Side-chain changes in a minibinder against a phosphoribosyltransferase domain

The target is a phosphoribosyltransferase domain-containing protein, with this sequence: MRFRDRAEAGRELAGVLSDLRDQGVLVDPLVLALPRGGIAVAEPVARALGAPLDVLVVRKIGAPHHQEFAVGALVADDPPLFDAHSLGLLGLTEESMAPAVERERRELRRREQRYRGDRPAPDPAGRTVIVVDDGLATGATARAALRHVRRRRPAHLVLAVPVGAPDSLDLLADEADTIVCPYRPVGFSAVGQWYEDFEQLTDDEVVAALQLHRA

The starting design is a 65-residue minibinder: MEIELVNPKGVSEEDVEFIVEITKELLEKSPDLRKTYLDLFGFSDPDLDIEVYVNKKGIAYIDFR

Modelled complex:
Amino acid sequence: MRFRDRAEAGRELAGVLSDLRDQGVLVDPLVLALPRGGIAVAEPVARALGAPLDVLVVRKIGAPHHQEFAVGALVADDPPLFDAHSLGLLGLTEESMAPAVERERRELRRREQRYRGDRPAPDPAGRTVIVVDDGLATGATARAALRHVRRRRPAHLVLAVPVGAPDSLDLLADEADTIVCPYRPVGFSAVGQWYEDFEQLTDDEVVAALQLHRA
Amino acid sequence: MEIELVNPKGVSEEDVEFIVEITKELLEKSPDLRKTYLDLFGFSDPDLDIEVYVNKKGIAYIDFR
Repeated sequence: MRFRDRAEAGRELAGVLSDLRDQGVLVDPLVLALPRGGIAVAEPVARALGAPLDVLVVRKIGAPHHQEFAVGALVADDPPLFDAHSLGLLGLTEESMAPAVERERRELRRREQRYRGDRPAPDPAGRTVIVVDDGLATGATARAALRHVRRRRPAHLVLAVPVGAPDSLDLLADEADTIVCPYRPVGFSAVGQWYEDFEQLTDDEVVAALQLHRA
Repeated sequence: MEIELVNPKGVSEEDVEFIVEITKELLEKSPDLRKTYLDLFGFSDPDLDIEVYVNKKGIAYIDFR
């Protein structure tokens, strides 16, 4: 099975989440999209639930001299989340990564300003927070996002993706209270393979979607 | 190593070629990386998001998300 595009996948995901809302599971929902692709999936979800939509920016931290190889992630003002295995392979320590973390934190703040402007970040506390992406391959950005939101004490934490690698979903089982993933193909290959149209979104498209769902 | 590109449209040929070469190099240097996904950070465009998945047949899919 392949979705036509992210909007179609988002409408299917919204149907599943609407059923959960009708069962009383989604109290005071807040939808947080992982940009850029996640916003196109999250828009139909936010619309169906009548929920506010915002972004949660995750920056990858590249190794010194091998910046193409991610060894960690940053979200908001949280401490960096490192992959100990990757650090070990490269003979790195968390301390040695301090300059890269500082650089990526400046870029993270720039991205947040671009998408959110002067608006405050939404408060997850006491709400049902639904973290949305267009798919889950490695789960690295999703894991960082989920841990960030968990520290803000939501009443309920949901990860919602239209398609995901079964093994990665199993590894994330304890990071969220509920995982909604309608399609878990045994022969998973890449997120984009499950979409007919999977063009990268622009920053302007992200900003436009946020404006439509903030009233 | 067999490489498949997923959705490279909008990425320069130079960047695609470099990403393919680096992915091959990383996978050849570490058999453990072949059993998992790689999060590659685009070095020429800090907004370029790339994930690599190696299936059971040994095909590496480079996904330009």

All structures and effects on binding here are computed, and none has been tested experimentally.

On one side of the site, the binder's second strand makes backbone hydrogen bonds with target E68 and A70, close to target K60 and F69. Elsewhere, binder R65 reaches the acidic target pair D133 and D134, while binder D63 meets the backbone of target V191 and G192. Binder Y37 lies against target A137, T138 and A165, and the loop carrying binder D47 faces target R36, R59 and R111. Each step mutates the working design, meaning the best variant so far, and is judged against it.

Step 1 is P46G, in a binder loop, and the thing to know is that it leaves the predicted interaction about the same. The proline's backbone hydrogen bonds to target R59, whereas the glycine's bonds to target R111. Neither bond involves the binder side chain, which may be why the ring is dispensable. The starting design stays.

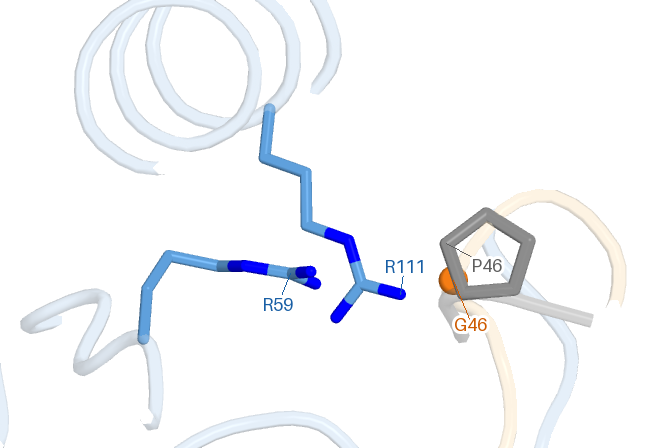
P46G near target R59 and R111, with the old side chain in gray, the new one in orange and target residues in blue. Only one of the repeated predictions is pictured each time, with dashes for its possible hydrogen bonds; the description keeps to bonds found in a majority of the models.

Step 2 pairs L33W, in the second helix, with P46Y, and in this variant predicted recognition of the target is poorer. Binder L33 rests against target F69 beforehand, and P46 has its backbone bond to target R59. The variant cannot be placed reliably on the target, so its contacts are unknown. The larger aromatic rings may be hard to accommodate, but neither can be blamed separately. Both are dropped.

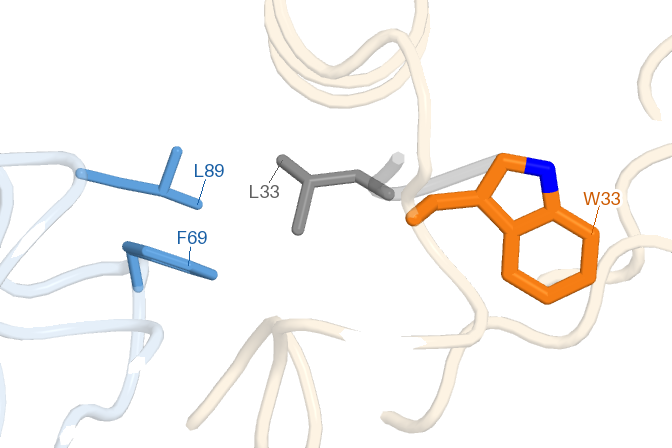
L33W beside target F69 and L89, with the variant laid onto the earlier design's pose.

Step 3 combines D49V, in the third strand, with R65L at the binder's C-terminus. The modeled grip is looser than before. Binder D49 only grazes target K60 and Q200, but R65 forms salt bridges with target D133 and D134, hydrogen bonds to the G135 backbone and lies along V191 and F198. Leucine cannot supply that charge or side-chain hydrogen bond. This is the likelier cause, though the mutations come together and the variant's pose is uncertain. Neither is kept.

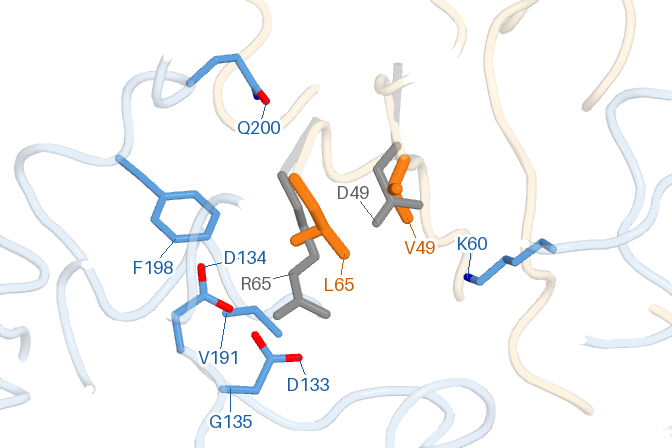
R65L and D49V, with target K60, D133, D134, G135 and Q200 among the residues drawn.

Step 4 is F43P, in the loop after the second strand. Against the working design, it is predicted to make a far better binder. The phenylalanine has no consistent target contact, and the proline only brushes target E68, so local contacts hardly explain the gain. Proline restricts the backbone and may steady the neighboring strand. Elsewhere, binder I19 replaces I22 against target E68, binder N7 gains a backbone hydrogen bond to target Q200, and binder P46 loses its bond to target R59. F43P is carried forward.

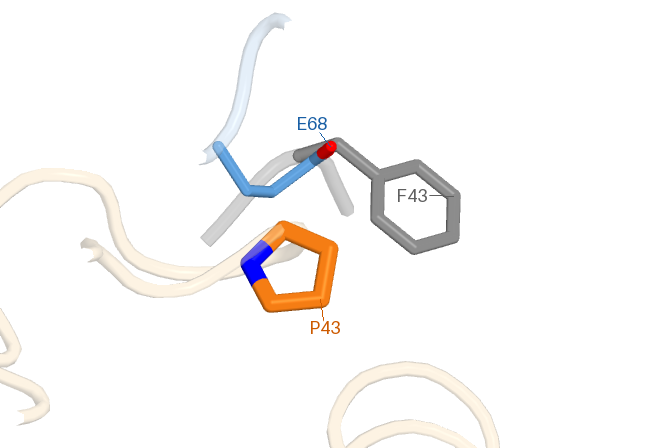
F43P next to target E68.

In step 5, D63E, in the fourth strand, weakens predicted binding. Both acids touch target A190 and hydrogen bond to the backbone of V191 and G192, where a helix begins and exposed NH groups typically suit a carboxylate. Glutamate also leans against V191, while binder F41 loses contact with target A70. The contacts offer no clear reason for the decline, and D63 stays.

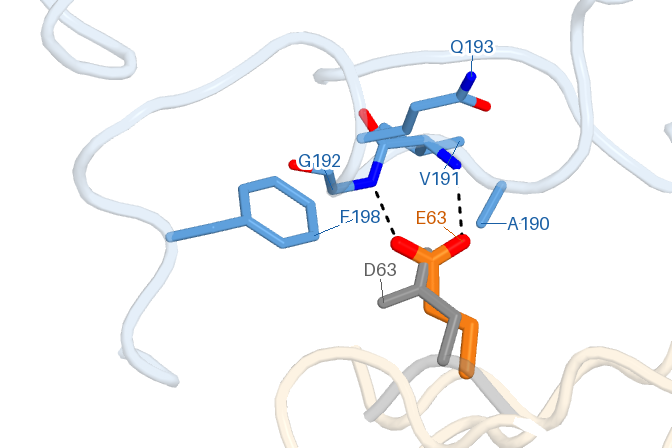
D63E with target A190, V191, G192, Q193 and F198.

Step 6 brings D39N, in the second strand, and G42F, in the following loop. The thing to know about this pair is that it greatly weakens the predicted interaction. Binder D39 forms a salt bridge with target K60. Asparagine keeps the backbone pairing with target A70 and hydrogen bonds to K60 and T138, but it has no charge. Binder position 42 makes no lasting contact either way, although replacing glycine could strain the loop. Either change could be costly, and both are discarded.

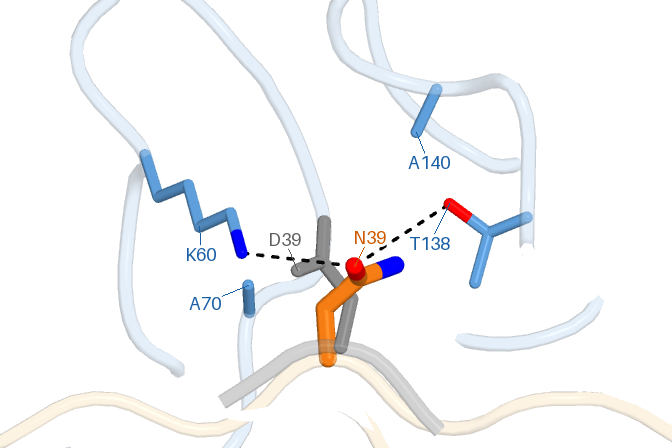
D39N among target K60, A70, T138 and A140.

Step 7 joins Y37S, in the loop before the second strand, with D63Q. In this variant, computed recognition is far poorer. The tyrosine spreads across target A137, T138, A165 and F188, whereas serine reaches only T138. Glutamine preserves the hydrogen bonds to target V191 and G192, without aspartate's charge. Binder Y53 picks up contacts with target A165 and F188, but binder N7 loses its bond to target Q200. The two mutations' effects cannot be separated, and the working design is unchanged.

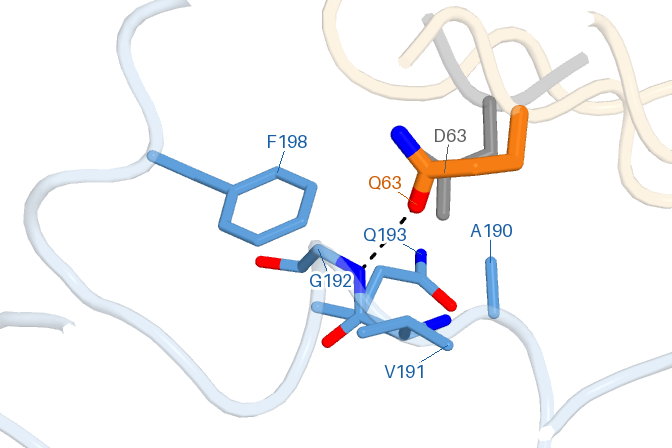
D63Q beside target A190, V191, G192, Q193 and F198.

Step 8 is F41I, in the second strand, and the variant's predicted grip is tighter than before. Isoleucine retains the backbone pairing with target E68 and the contacts with K60, E68 and A70, giving up those the ring makes with G62 and Q67. A smaller footprint can therefore do better. Beta-branched residues favor strand conformations, so isoleucine may help hold this segment in shape for pairing. F41I joins the working design.

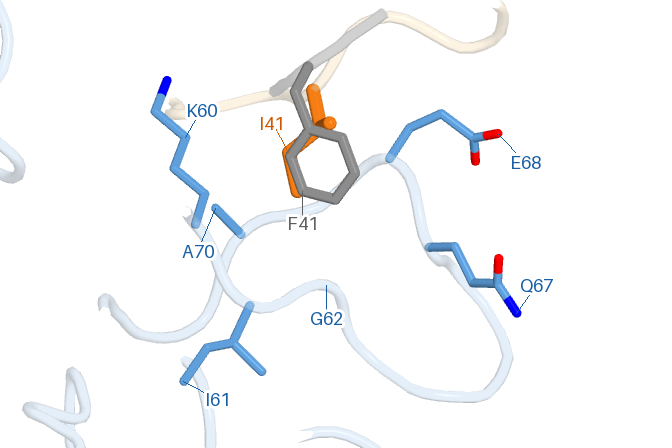
F41I with target K60, I61, G62, Q67, E68 and A70.

Step 9 is D32E, in the second helix, which is predicted to leave the binder about as good as the working design. Aspartate makes no stable contact, while the longer glutamate reaches target L89. A charged side chain touching a leucine probably offers little, and the mutation is not kept.

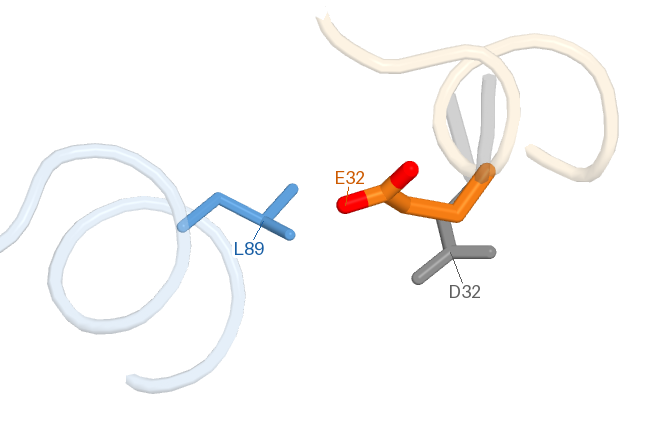
D32E near target L89.

In step 10, F18H and I22L, both in the first helix, together strengthen predicted binding. Binder F18 simply rests against target E68; histidine keeps that contact and adds a hydrogen bond, a sensible match for a polar, acidic neighbor. Binder I22 has no steady contact at this point, but leucine reaches target E68, and binder P43 also settles against it. The benefit plausibly comes from this closer fit around E68, though neither mutation is tested alone. Both are carried forward.

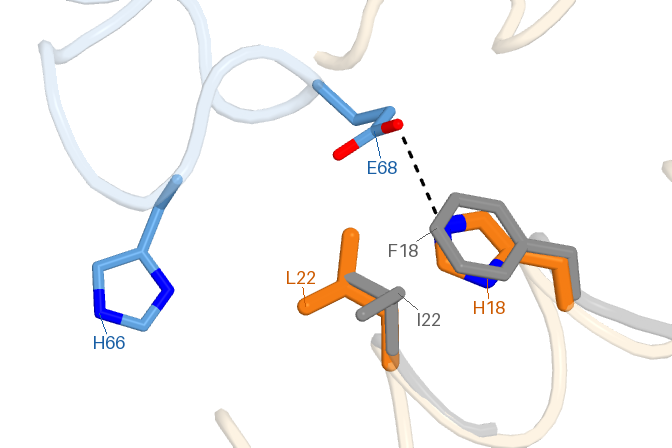
F18H and I22L beside target H66 and E68.

Step 11 tries D63E on the updated working design, and the thing to know is that it again weakens the modeled interaction. As before, glutamate keeps the contact with target A190 and the bonds to the V191 and G192 backbone, and adds packing against V191. Its extra length may fit awkwardly in this version of the complex, but the contacts show no obvious penalty. D63 remains.

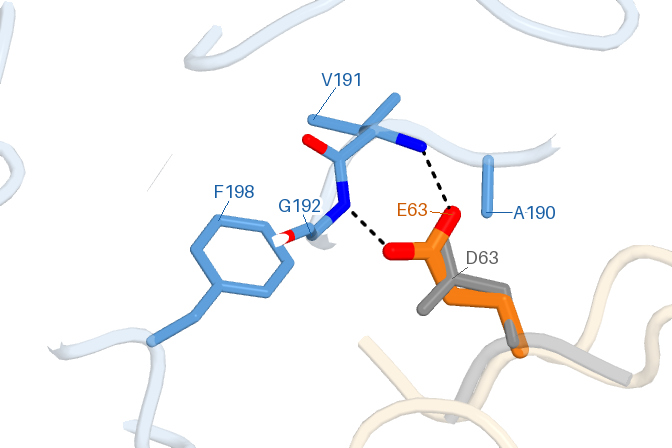
D63E with target A190, V191, G192 and F198.

Step 12 is L40I, in the second strand, and in this variant predicted recognition is poorer. Both isomers touch target E68 and F69, so the visible differences lie elsewhere. Binder D39 gains a hydrogen bond to target T138 but loses packing with A70, binder D49 loses packing with target K60, and binder E51 loses its bond to the target T138 backbone. Branching nearer the backbone may nudge the strand, so what helps at position 41 need not help next door. L40 stays.

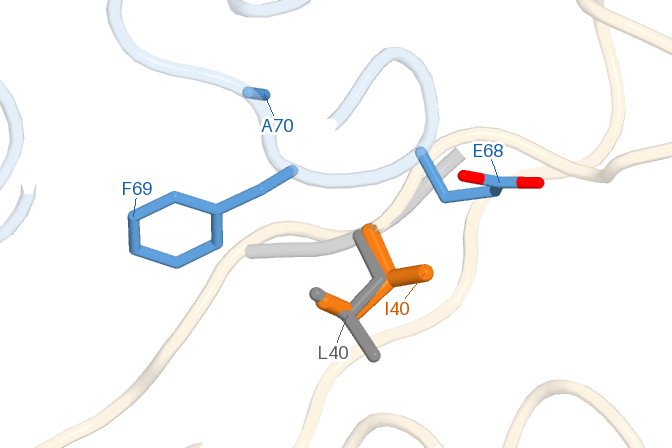
L40I against target E68, F69 and A70.

Step 13 combines two loop mutations, G10K and Y37L. The expected grip is far looser than before. Glycine skims target Q200, and lysine does little more with E199 and Q200. Leucine keeps target T138 but gives up the tyrosine's contacts with A137, A165 and F188. Binder N7 and L48 also lose contacts with target Q200. The cost could arise in either loop, and neither mutation is kept.

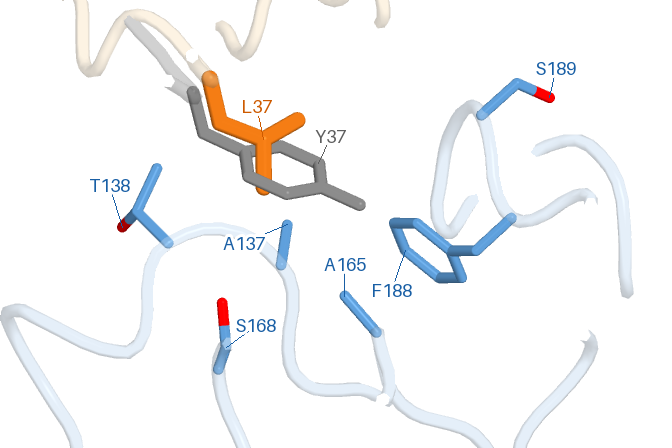
Y37L with target A137, T138, A165, S168, F188 and S189.

In step 14, Y37G and D63E together are predicted to make a better binder than the working design. Glycine sheds the tyrosine's packing and only just reaches target T138, while glutamate makes the same contacts as in its earlier appearances. Farther away, binder L26 now meets target F69, binder K29 meets target L89, and binder S30 hydrogen bonds to target H85, although binder D39, D49 and E51 give up some contact.

Since D63E alone does worse in both tries, and the pairs containing Y37S or Y37L do far worse, context seems to matter. Glycine may let the loop bend and the binder settle differently, in a way that accommodates glutamate. Y37G is never tested alone, so this remains an inference. Both mutations enter the working design.

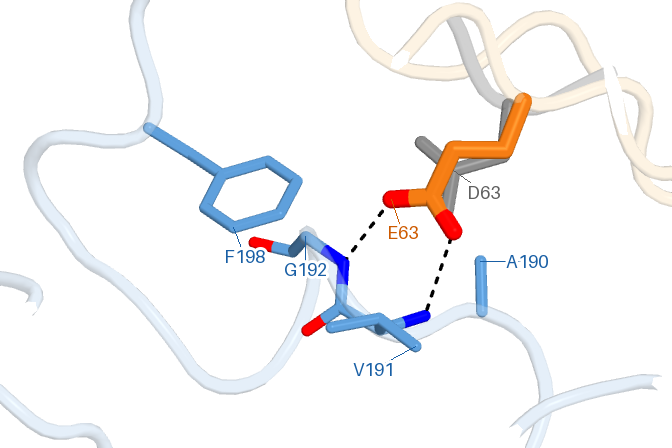
D63E alongside target A190, V191, G192 and F198.

In step 15, E63Q leaves predicted binding essentially unchanged. Glutamine keeps the contact with target A190 and the bond to the G192 backbone, loses its hold on V191, and touches F198. Binder R65 gains a backbone bond to target Q200, while binder N7 loses its bond to target F198. A negative charge at position 63 appears unnecessary in this setting, but with no gain, E63 stays.

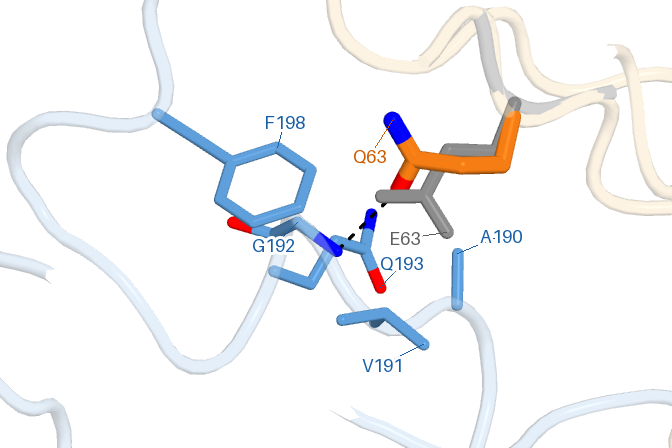
E63Q with target A190, V191, G192, Q193 and F198.

The best design overall is the one from step 14, which carries F18H, I22L, Y37G, F41I, F43P and D63E. Its interface is modeled with confidence, and it is predicted to bind far better than the start.

Its sequence is: MEIELVNPKGVSEEDVEHIVELTKELLEKSPDLRKTGLDLIGPSDPDLDIEVYVNKKGIAYIEFR

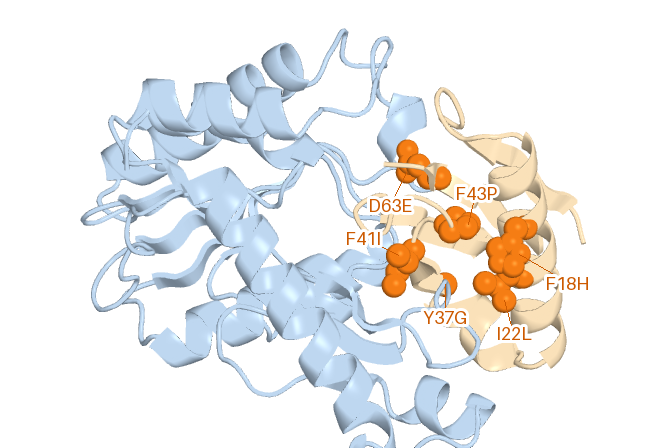
The whole final complex, with the target in pale blue, the binder in pale orange and side chains that differ from the start as orange spheres.

For this target, the predictions favor a binder strand paired with the backbone of target E68 and A70. Along it, they favor aspartate at binder position 39 facing target K60, leucine at 40 and isoleucine at 41, followed by proline at 43. Binder H18 and L22, taken together, add a hydrogen bond and packing around target E68. Across the site, the models favor keeping binder R65 against target D133 and D134, with a hydrogen bond acceptor at binder position 63 facing the target backbone at V191 and G192. Aspartate does better than glutamate there when binder position 37 is tyrosine, while glutamate and glutamine serve about equally when it is glycine.

The predictions argue against isoleucine at 40 and, on the evidence of paired mutations only, against removing the charge at 39 or 65, putting large aromatics at 33 and 46, or using serine or leucine at 37. They also give little reason to chase contacts for their own sake, since some of the favored substitutions shrink a side chain and may work through the shape of the backbone.